# Fitting a minibinder to a DUF4194 domain-containing protein

How do you cover a greasy surface that has charges around it? This site on a DUF4194 domain-containing protein from Pseudomonadota mixes helical valines, leucines and a tryptophan with arginines and polar loops. A binder has to bury nonpolar surface without leaving polar groups stranded.

The target sequence is: MSQFWENIAARTDGQHTAEEFEAAAYRLVVEQVIYYADRHSRTAYWMIERYERDFKQALAPLGITIEVNRQLRYAFAQPRHEKAGTASVSQTVLALVLRTIYDEAARIGQLTDDGEVVCDLVELEEKYRLMTSRELPAKGELDSLMKTMKRWGIAKKSEEAGGDGDAGVATSQPYVVVIRPAIVNLLGEAALQRLAQWHVVTSPDDAPNESKPEADDANDGEREAI

The starting binder, a helical protein of 79 residues, is: MTAKEKLRKFLKDNGIDLDEDELEEIFRALLYEFGDEDAIEELLELLSNMISSGGKSSQEYILVFFFEFARRYRRRRRR

Co-folded model of the target and the binder:
């Protein structure tokens, strides 16, 4: 057991052990997003939220930053050296469609208490077609994509709802898509600010026939900080 | 057009005018991530459609996505 966590546990008035802290940190790294809204994650969320500075200190040497949204009650771990995973075109496009649906709903205040957006399959099909000019993937592929969205912590299936009035004679999907607020952290505002810096720094109009500024330290990996 | 030329046009249409070295870096990162040029061409077509229908906020998310890949590649292979 790490002395670091032993010292922190000693400050909790006996509420948590060093082992519990270590497990919560490991879980945040492995799962990347910890939601209070997930019943099995509530204790881990409260530990991370209350001891945020200590978790930041523990993870910073690994190149992992933490963002805690206290209003929507979730914690997000942002690795700088994330393993390069292949992302399919379909995964990328679906995530961007879901983000657009999320932002539109958030703009008009249609969020649950936990900051989530509920999107039935009819709405998803219509938005996907409007945005991409292609049909939403069929059930088998969509199920695989939704597993990826869940692994990313940005969306999940909810099987309780059944379609609200989507019970026609034709088979209808028995679930809705729940878009979760960490989708904002995936394409966060800090990353957008770095994009703006990249555009300005690398503009050929600023330095015609000059050395490329990209050979400098401005590329310390913060160009797109996501 | 080649996939790299399509990438250059896509970025330029969205206000990003890269030199050849920068374009090559992003293109290699996309090849690594998506596997082949046909996948890149498909992605660029879909993203262009999404920007046309989704406006500024979709553009921003898409561009963040591309530069995250370039950042990862650059960090791994800097000479």
């Amino acid at each position: 057991m790490s002395q670091f966590w032993e010292n922190i546990a000693a400050r909790t008035d006996g509420q948590h052990t060093a082992e519990e802290f270590e497990a919560a940190a490991y879980r945040l790294v492995v799962e990347q997003v910890i939601y209070y809204a997930d019943r099995h994650s509530r204790t881990a969320y409260w530990m991370i939220e209350r001891y945020e500075r200590d978790f930041k200190q523990a993870l910073a040497p690994l190149g992992i930053t933490i963002e805690v949204n206290r209003q929507l009650r979730y914690a997000f771990a942002q690795p700088r050296h994330e393993k390069a995973g292949t992302a399919s075109v379909s995964q990328t496009v679906l995530a961007l469609v879901l983000r657009t649906i999320y932002d539109e709903a958030a703009r008009i205040g249609q969020l649950t208490d936990d900051g989530e957006v509920v999107c039935d399959l009819v709405e998803l099909e219509e938005k996907y077609r409007l945005m991409t000019s292609r049909e939403l993937p069929a059930k088998g592929e969509l199920d695989s994509l939704m597993k990826t969205m869940k692994r990313w912590g940005i969306a999940k299936k909810s099987e309780e709802a059944g379609g609200d009035g989507d019970a026609g004679v034709a088979t209808s999907q028995p679930y809705v898509v729940v878009i979760r607020p960490a989708i904002v952290n995936l394409l966060g505002e800090a990353a957008l600010q770095r994009l703006a810096q990249w555009h300005v720094v690398t503009s050929p109009d600023d330095a015609p026939n000059e050395s490329k500024p990209e050979a400098d330290d401005a590329n310390d990996g913060e160009r797109e900080a996501i | 057009m080649t996939a790299k030329e399509k990438l250059r046009k896509f970025l330029k249409d969205n206000g990003i005018d890269l030199d050849e070295d920068e374009l090559e870096e992003i293109f290699r990162a996309l090849l690594y991530e998506f596997g082949d040029e046909d996948a890149i061409e498909e992605l660029l077509e879909l993203l262009s459609n999404m920007i046309s229908s989704g406006g500024k906020s979709s553009q921003e998310y898409i561009l963040v996505f591309f530069f995250e890949f370039a950042r990862r590649y650059r960090r791994r292979r800097r000479r």

Every structure and binding effect here is computed, and none is measured. Each step makes substitutions in the best design so far and is compared with it.

## Step 1. L47M and R75K

What happens with L47M in binder helix 3 and R75K in helix 4?

Result: Predicted stability is about the same, so the starting design stays. L47 grazes target L96, and M47 grazes T92 as well. R75 brushes target R80 and H81, K75 only R80. The pose shifts and binder S53 meets target L130, but both substituted positions remain peripheral.

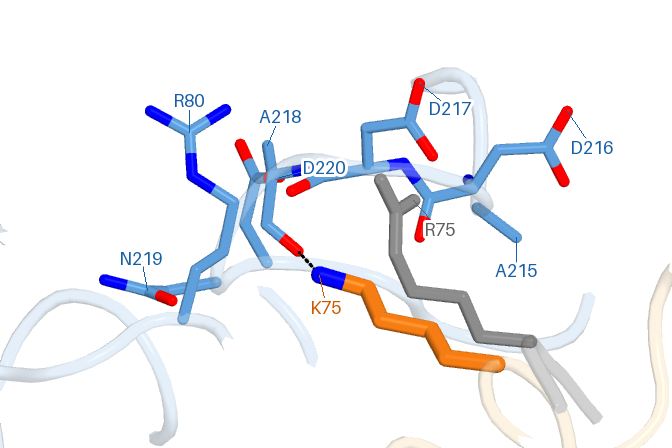
R75K, with the old side chain gray, the new one orange, and target residues including R80 and D216 blue. Only one of the repeated predictions is pictured each time, with dashes for its possible hydrogen bonds; the text counts only contacts that most of the models share.

## Step 2. F66Q and R76F

How does helix 4 respond to F66Q and R76F?

Result: The pair is predicted to destabilize the complex and is dropped. Beforehand, F66 has no consistent target partner and R76 only skims target A84. The variant cannot be placed reliably, so contacts do not explain the loss.

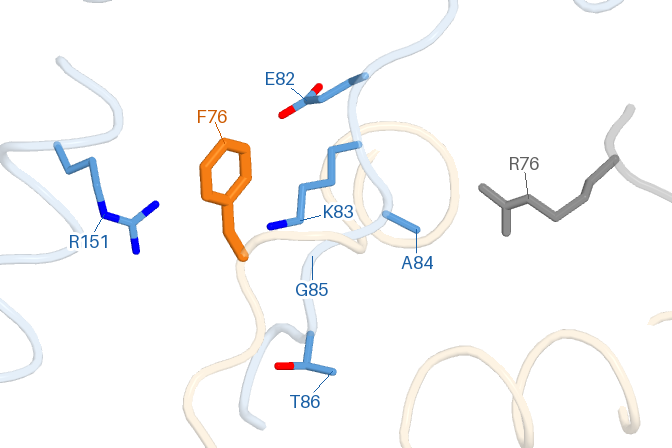
R76F, laid onto the earlier pose, near target E82, K83 and A84.

## Step 3. E68P and R71K

What follows from E68P and R71K, both in helix 4?

Result: Modelled stability hardly changes, and neither is kept. E68 has no steady contact, while P68 lightly touches target E82. Either residue at 71 brushes target R80. As the pose shifts, binder I16 and Y73 replace F67 against target W198, perhaps an even trade.

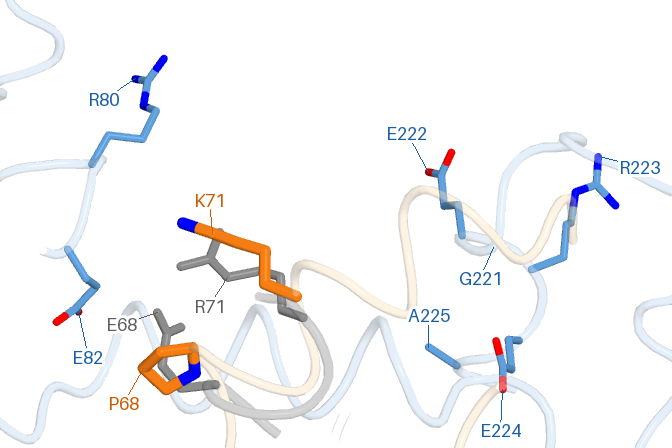
E68P and R71K with target residues including R80 and E82.

## Step 4. E42K and E68D

What if E42K reverses a charge in helix 3 while E68D shortens a side chain in helix 4?

Result: These substitutions are predicted to destabilize the complex and are discarded. E42 rests on target V89 and forms a salt bridge with R134, whereas E68 has no regular partner. No dependable pose emerges afterward. Lysine may repel target R134, though its effect is not isolated.

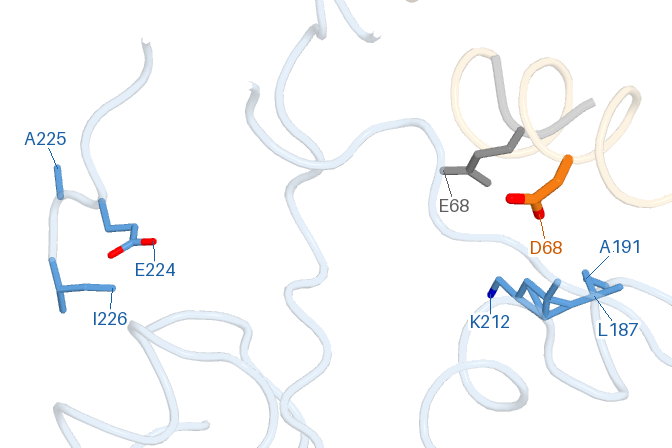
E68D with target residues including L187 and A191.

## Step 5. Y61L

What does Y61L, exchanging a polar aromatic for leucine in helix 4, do?

Result: It is predicted to stabilize the complex and is carried forward. Y61 lies against target R99 and D103, hydrogen bonding to both; L61 instead packs against L96 and R99. The pose shifts, bringing binder F34 onto target T92 and taking binder I62 off target L96. A nonpolar fit here seems to outweigh the lost hydrogen bonds.

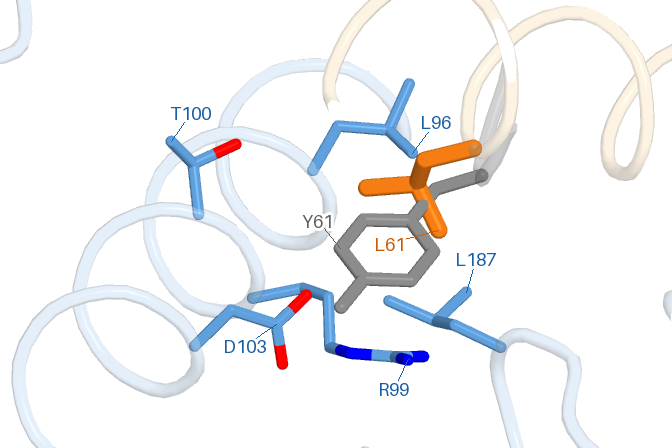
Y61L among target L96, R99, T100, D103 and L187.

## Step 6. E68Q

What happens when E68Q removes a charge from helix 4?

Result: Computed stability is essentially unchanged, so E68 stays. In the current pose, E68 touches target A191 and forms a salt bridge with R194. Q68 instead hydrogen bonds to the backbone of target L186, so one polar interaction may compensate for another.

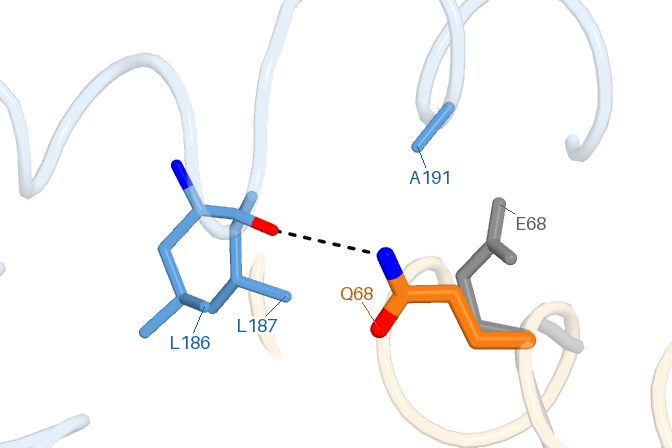
E68Q near target L186, L187 and A191, with the old binder laid onto the new pose.

## Step 7. A39T and L63Q

How do A39T in helix 3 and L63Q in helix 4 fare?

Result: They are predicted to destabilize the complex strongly and are rejected. A39 grazes target V89 and L63 grazes target L195; the variant has no reliable placement. Polar groups may be costly beside these nonpolar residues, but either substitution could be responsible.

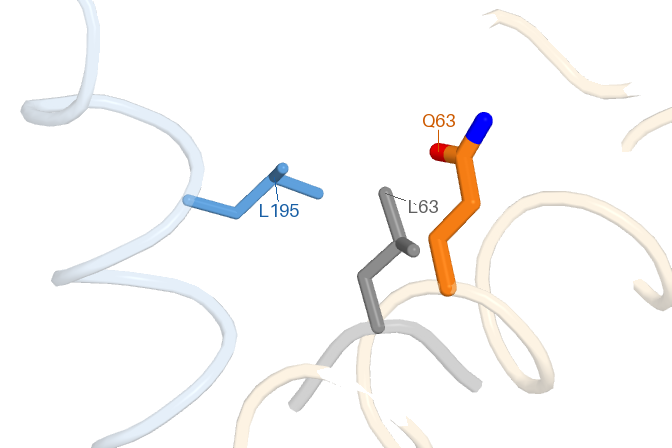
L63Q beside target L195.

## Step 8. L46I

What comes of moving a methyl branch in helix 3 with L46I?

Result: The substitution is predicted to stabilize the complex and is kept. L46 contacts target V93 and R134, and I46 adds T132. Binder S53 also gains a hydrogen bond to the backbone of target M131. Branching nearer the backbone probably suits the shape of this patch.

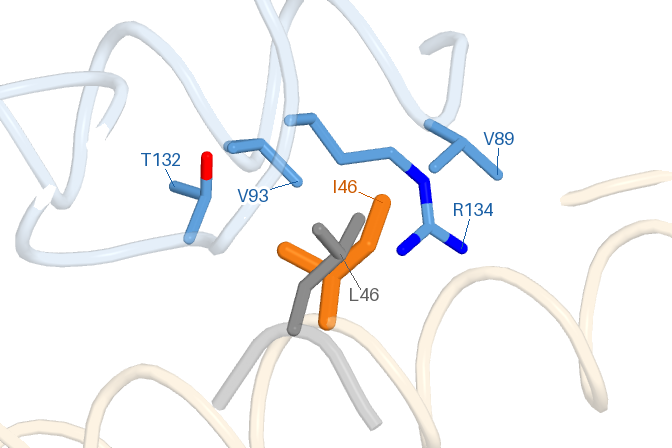
L46I with target V89, V93, T132 and R134.

## Step 9. Y32E and F67Y

What about Y32E in helix 2 together with F67Y in helix 4?

Result: Together they are predicted to stabilize the complex, and both join the best design so far. Position 32 keeps its contact with target A84. Y67 retains the packing of F67 on target W198 and adds R194, plausibly helped by its longer, polar tip. Binder E33 gains contact with target G85 and a hydrogen bond to the T86 backbone. Neither substitution can be credited alone.

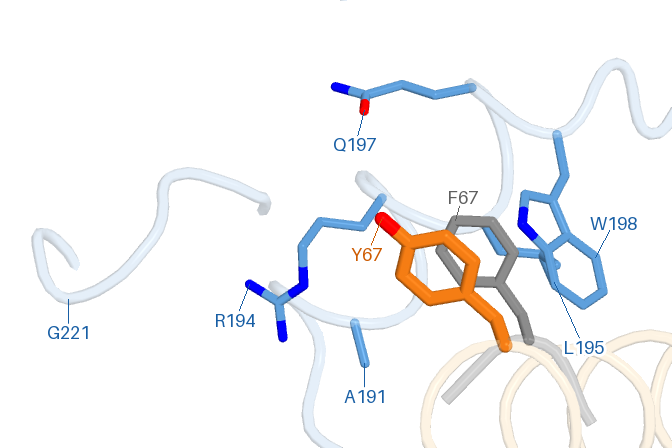
F67Y with target residues including R194, L195 and W198.

## Step 10. E60L and F66W

How does helix 4 take E60L and F66W?

Result: A large destabilization is predicted, and both are dropped. E60 skims target L195, and F66 by now lies against target W198. Neither replacement holds a steady contact. The shifted pose separates binder I16 and I26 from target W198, and binder F34 from target T92. Tryptophan may be too bulky, although E60L could also contribute.

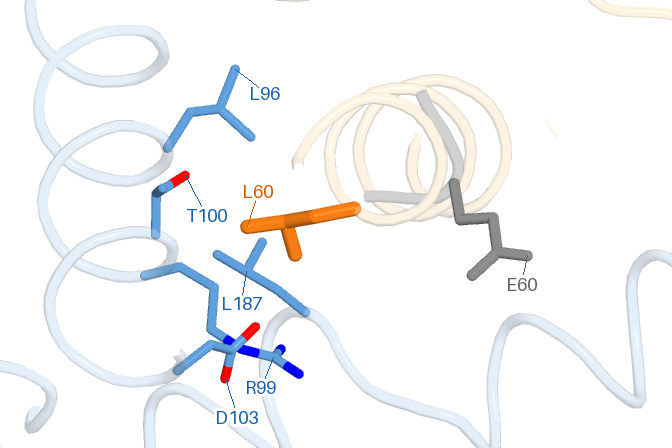
E60L with target residues including L96, R99 and T100, the old binder laid onto the new pose.

## Step 11. S53A and E68N

What is the effect of S53A in helix 3 with E68N in helix 4?

Result: The combination is predicted to stabilize the complex and is carried forward. In this comparison S53 only brushes target L130 and M131, while A53 packs against M131, a natural partner for a methyl group. N68 gives up the target A191 contact and R194 salt bridge, merely grazing L187, G188 and R194. Binder V64 leaves target A191 and L192, and binder R71 no longer sits near the like charge of target R194. Added packing or reduced repulsion could explain the gain.

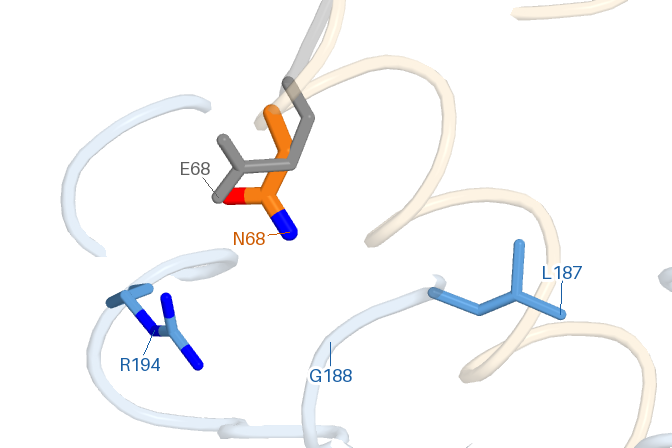
E68N near target L187, G188 and R194, with the old binder laid onto the new pose.

## Step 12. D17L and L43V

What happens with D17L in a binder loop and L43V in helix 3?

Result: They are predicted to destabilize the complex greatly, so neither stays. L17 loses the faint contact of D17 with target T202, while V43, like L43, meets target V89. The pose shifts, putting binder L61 and V64 on target L187. Binder E33 gains packing on target A87 but loses its G85 packing and its hydrogen bonds to the G85 and T86 backbone, which may be the main cost.

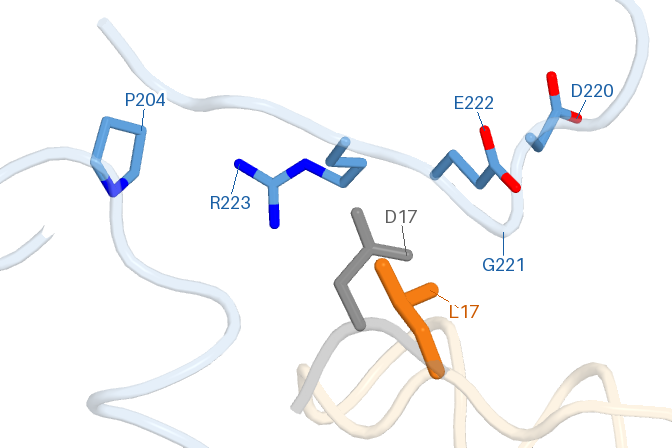
D17L with target residues including P204 and D220.

## Step 13. I46K and N68E

What if I46K in helix 3 accompanies N68E, restoring glutamate in helix 4?

Result: The complex is predicted to be strongly destabilized, and the pair is discarded. I46 nestles against target V93, T132 and R134, whereas N68 makes only glancing contacts. The variant has no trustworthy pose. Since earlier designs accommodate E68, lysine between a valine and an arginine is the likelier cause.

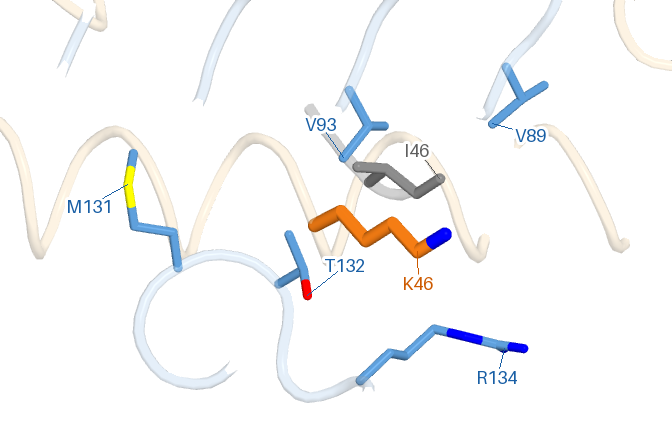
I46K with target residues including V93, T132 and R134.

## Step 14. D21F

What does an aromatic ring do in helix 2, through D21F?

Result: It is predicted to leave stability about the same and is not kept. Neither D21 nor F21 consistently reaches the target, so the ring apparently has nothing to cover.

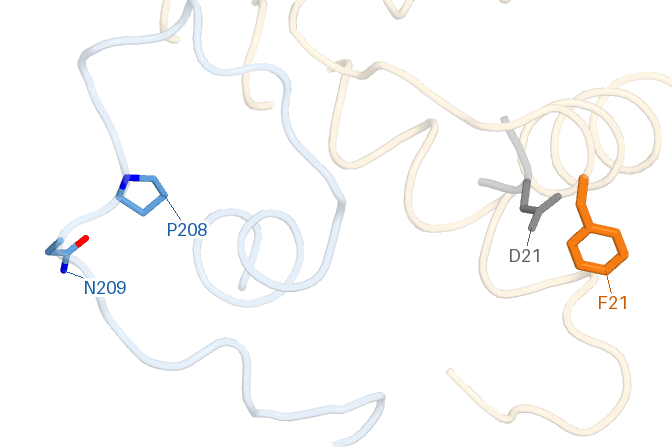
D21F with target P208 and N209.

## Step 15. I16V and E33A

How does the binder respond to I16V in a loop and E33A in helix 2?

Result: The pair is predicted to destabilize the complex and is dropped. V16 keeps the contact of I16 with target W198 and adds H199. E33 hydrogen bonds to target G85, T86 and A87, but A33 retains only a backbone bond to A87. The pose shifts, with binder V64 gaining target A191 and binder F66 losing target W198. The missing carboxylate is a plausible cause, though not an isolated one.

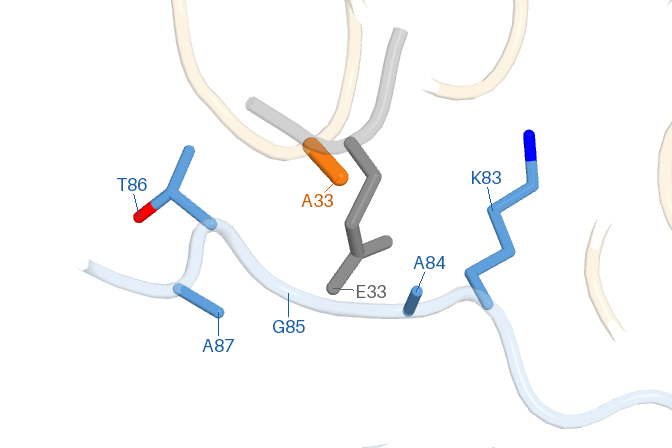
E33A beside target residues K83 through A87.

## What this target wants

The best design overall carries Y32E, L46I, S53A, Y61L, F67Y and E68N. Its interface is confidently modelled, and it is predicted to form a far more stable complex than the starting binder.

Its sequence is: MTAKEKLRKFLKDNGIDLDEDELEEIFRALLEEFGDEDAIEELLEILSNMISAGGKSSQELILVFFYNFARRYRRRRRR

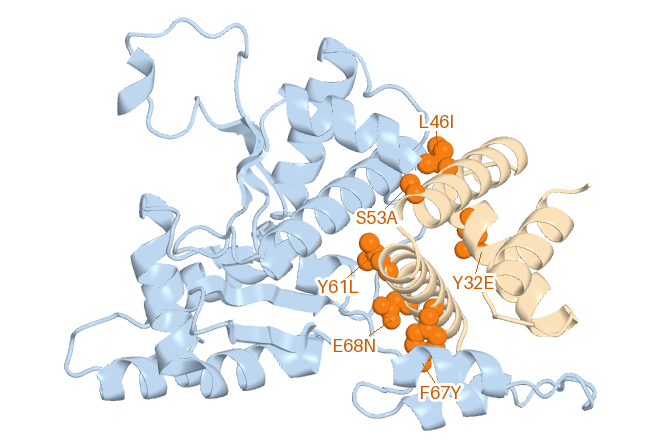
The final complex, with the target pale blue, the binder pale orange and side chains differing from the start as orange spheres.

The predictions favor nonpolar side chains across the central target helices: binder F34 and L43 on target V89, I46 on target V93, M50 and L61 on target L96, and A53 on target M131. In a second cluster, binder I16, L18, I26, F66 and Y67 surround target W198, while binder L63 and V64 cover target L195.

At the edges, the favored designs keep acids with specific partners: binder E33 along the target G85 to A87 backbone, and binder E42 and E45 beside target R134. The salt bridge from binder position 68 appears dispensable.

The predictions argue against lysine at binder positions 42 and 46, added polarity at 39 and 63, replacing F66, and shortening E33 or L43. Each warning comes from paired substitutions, so each identifies a suspect whose individual effect remains untested.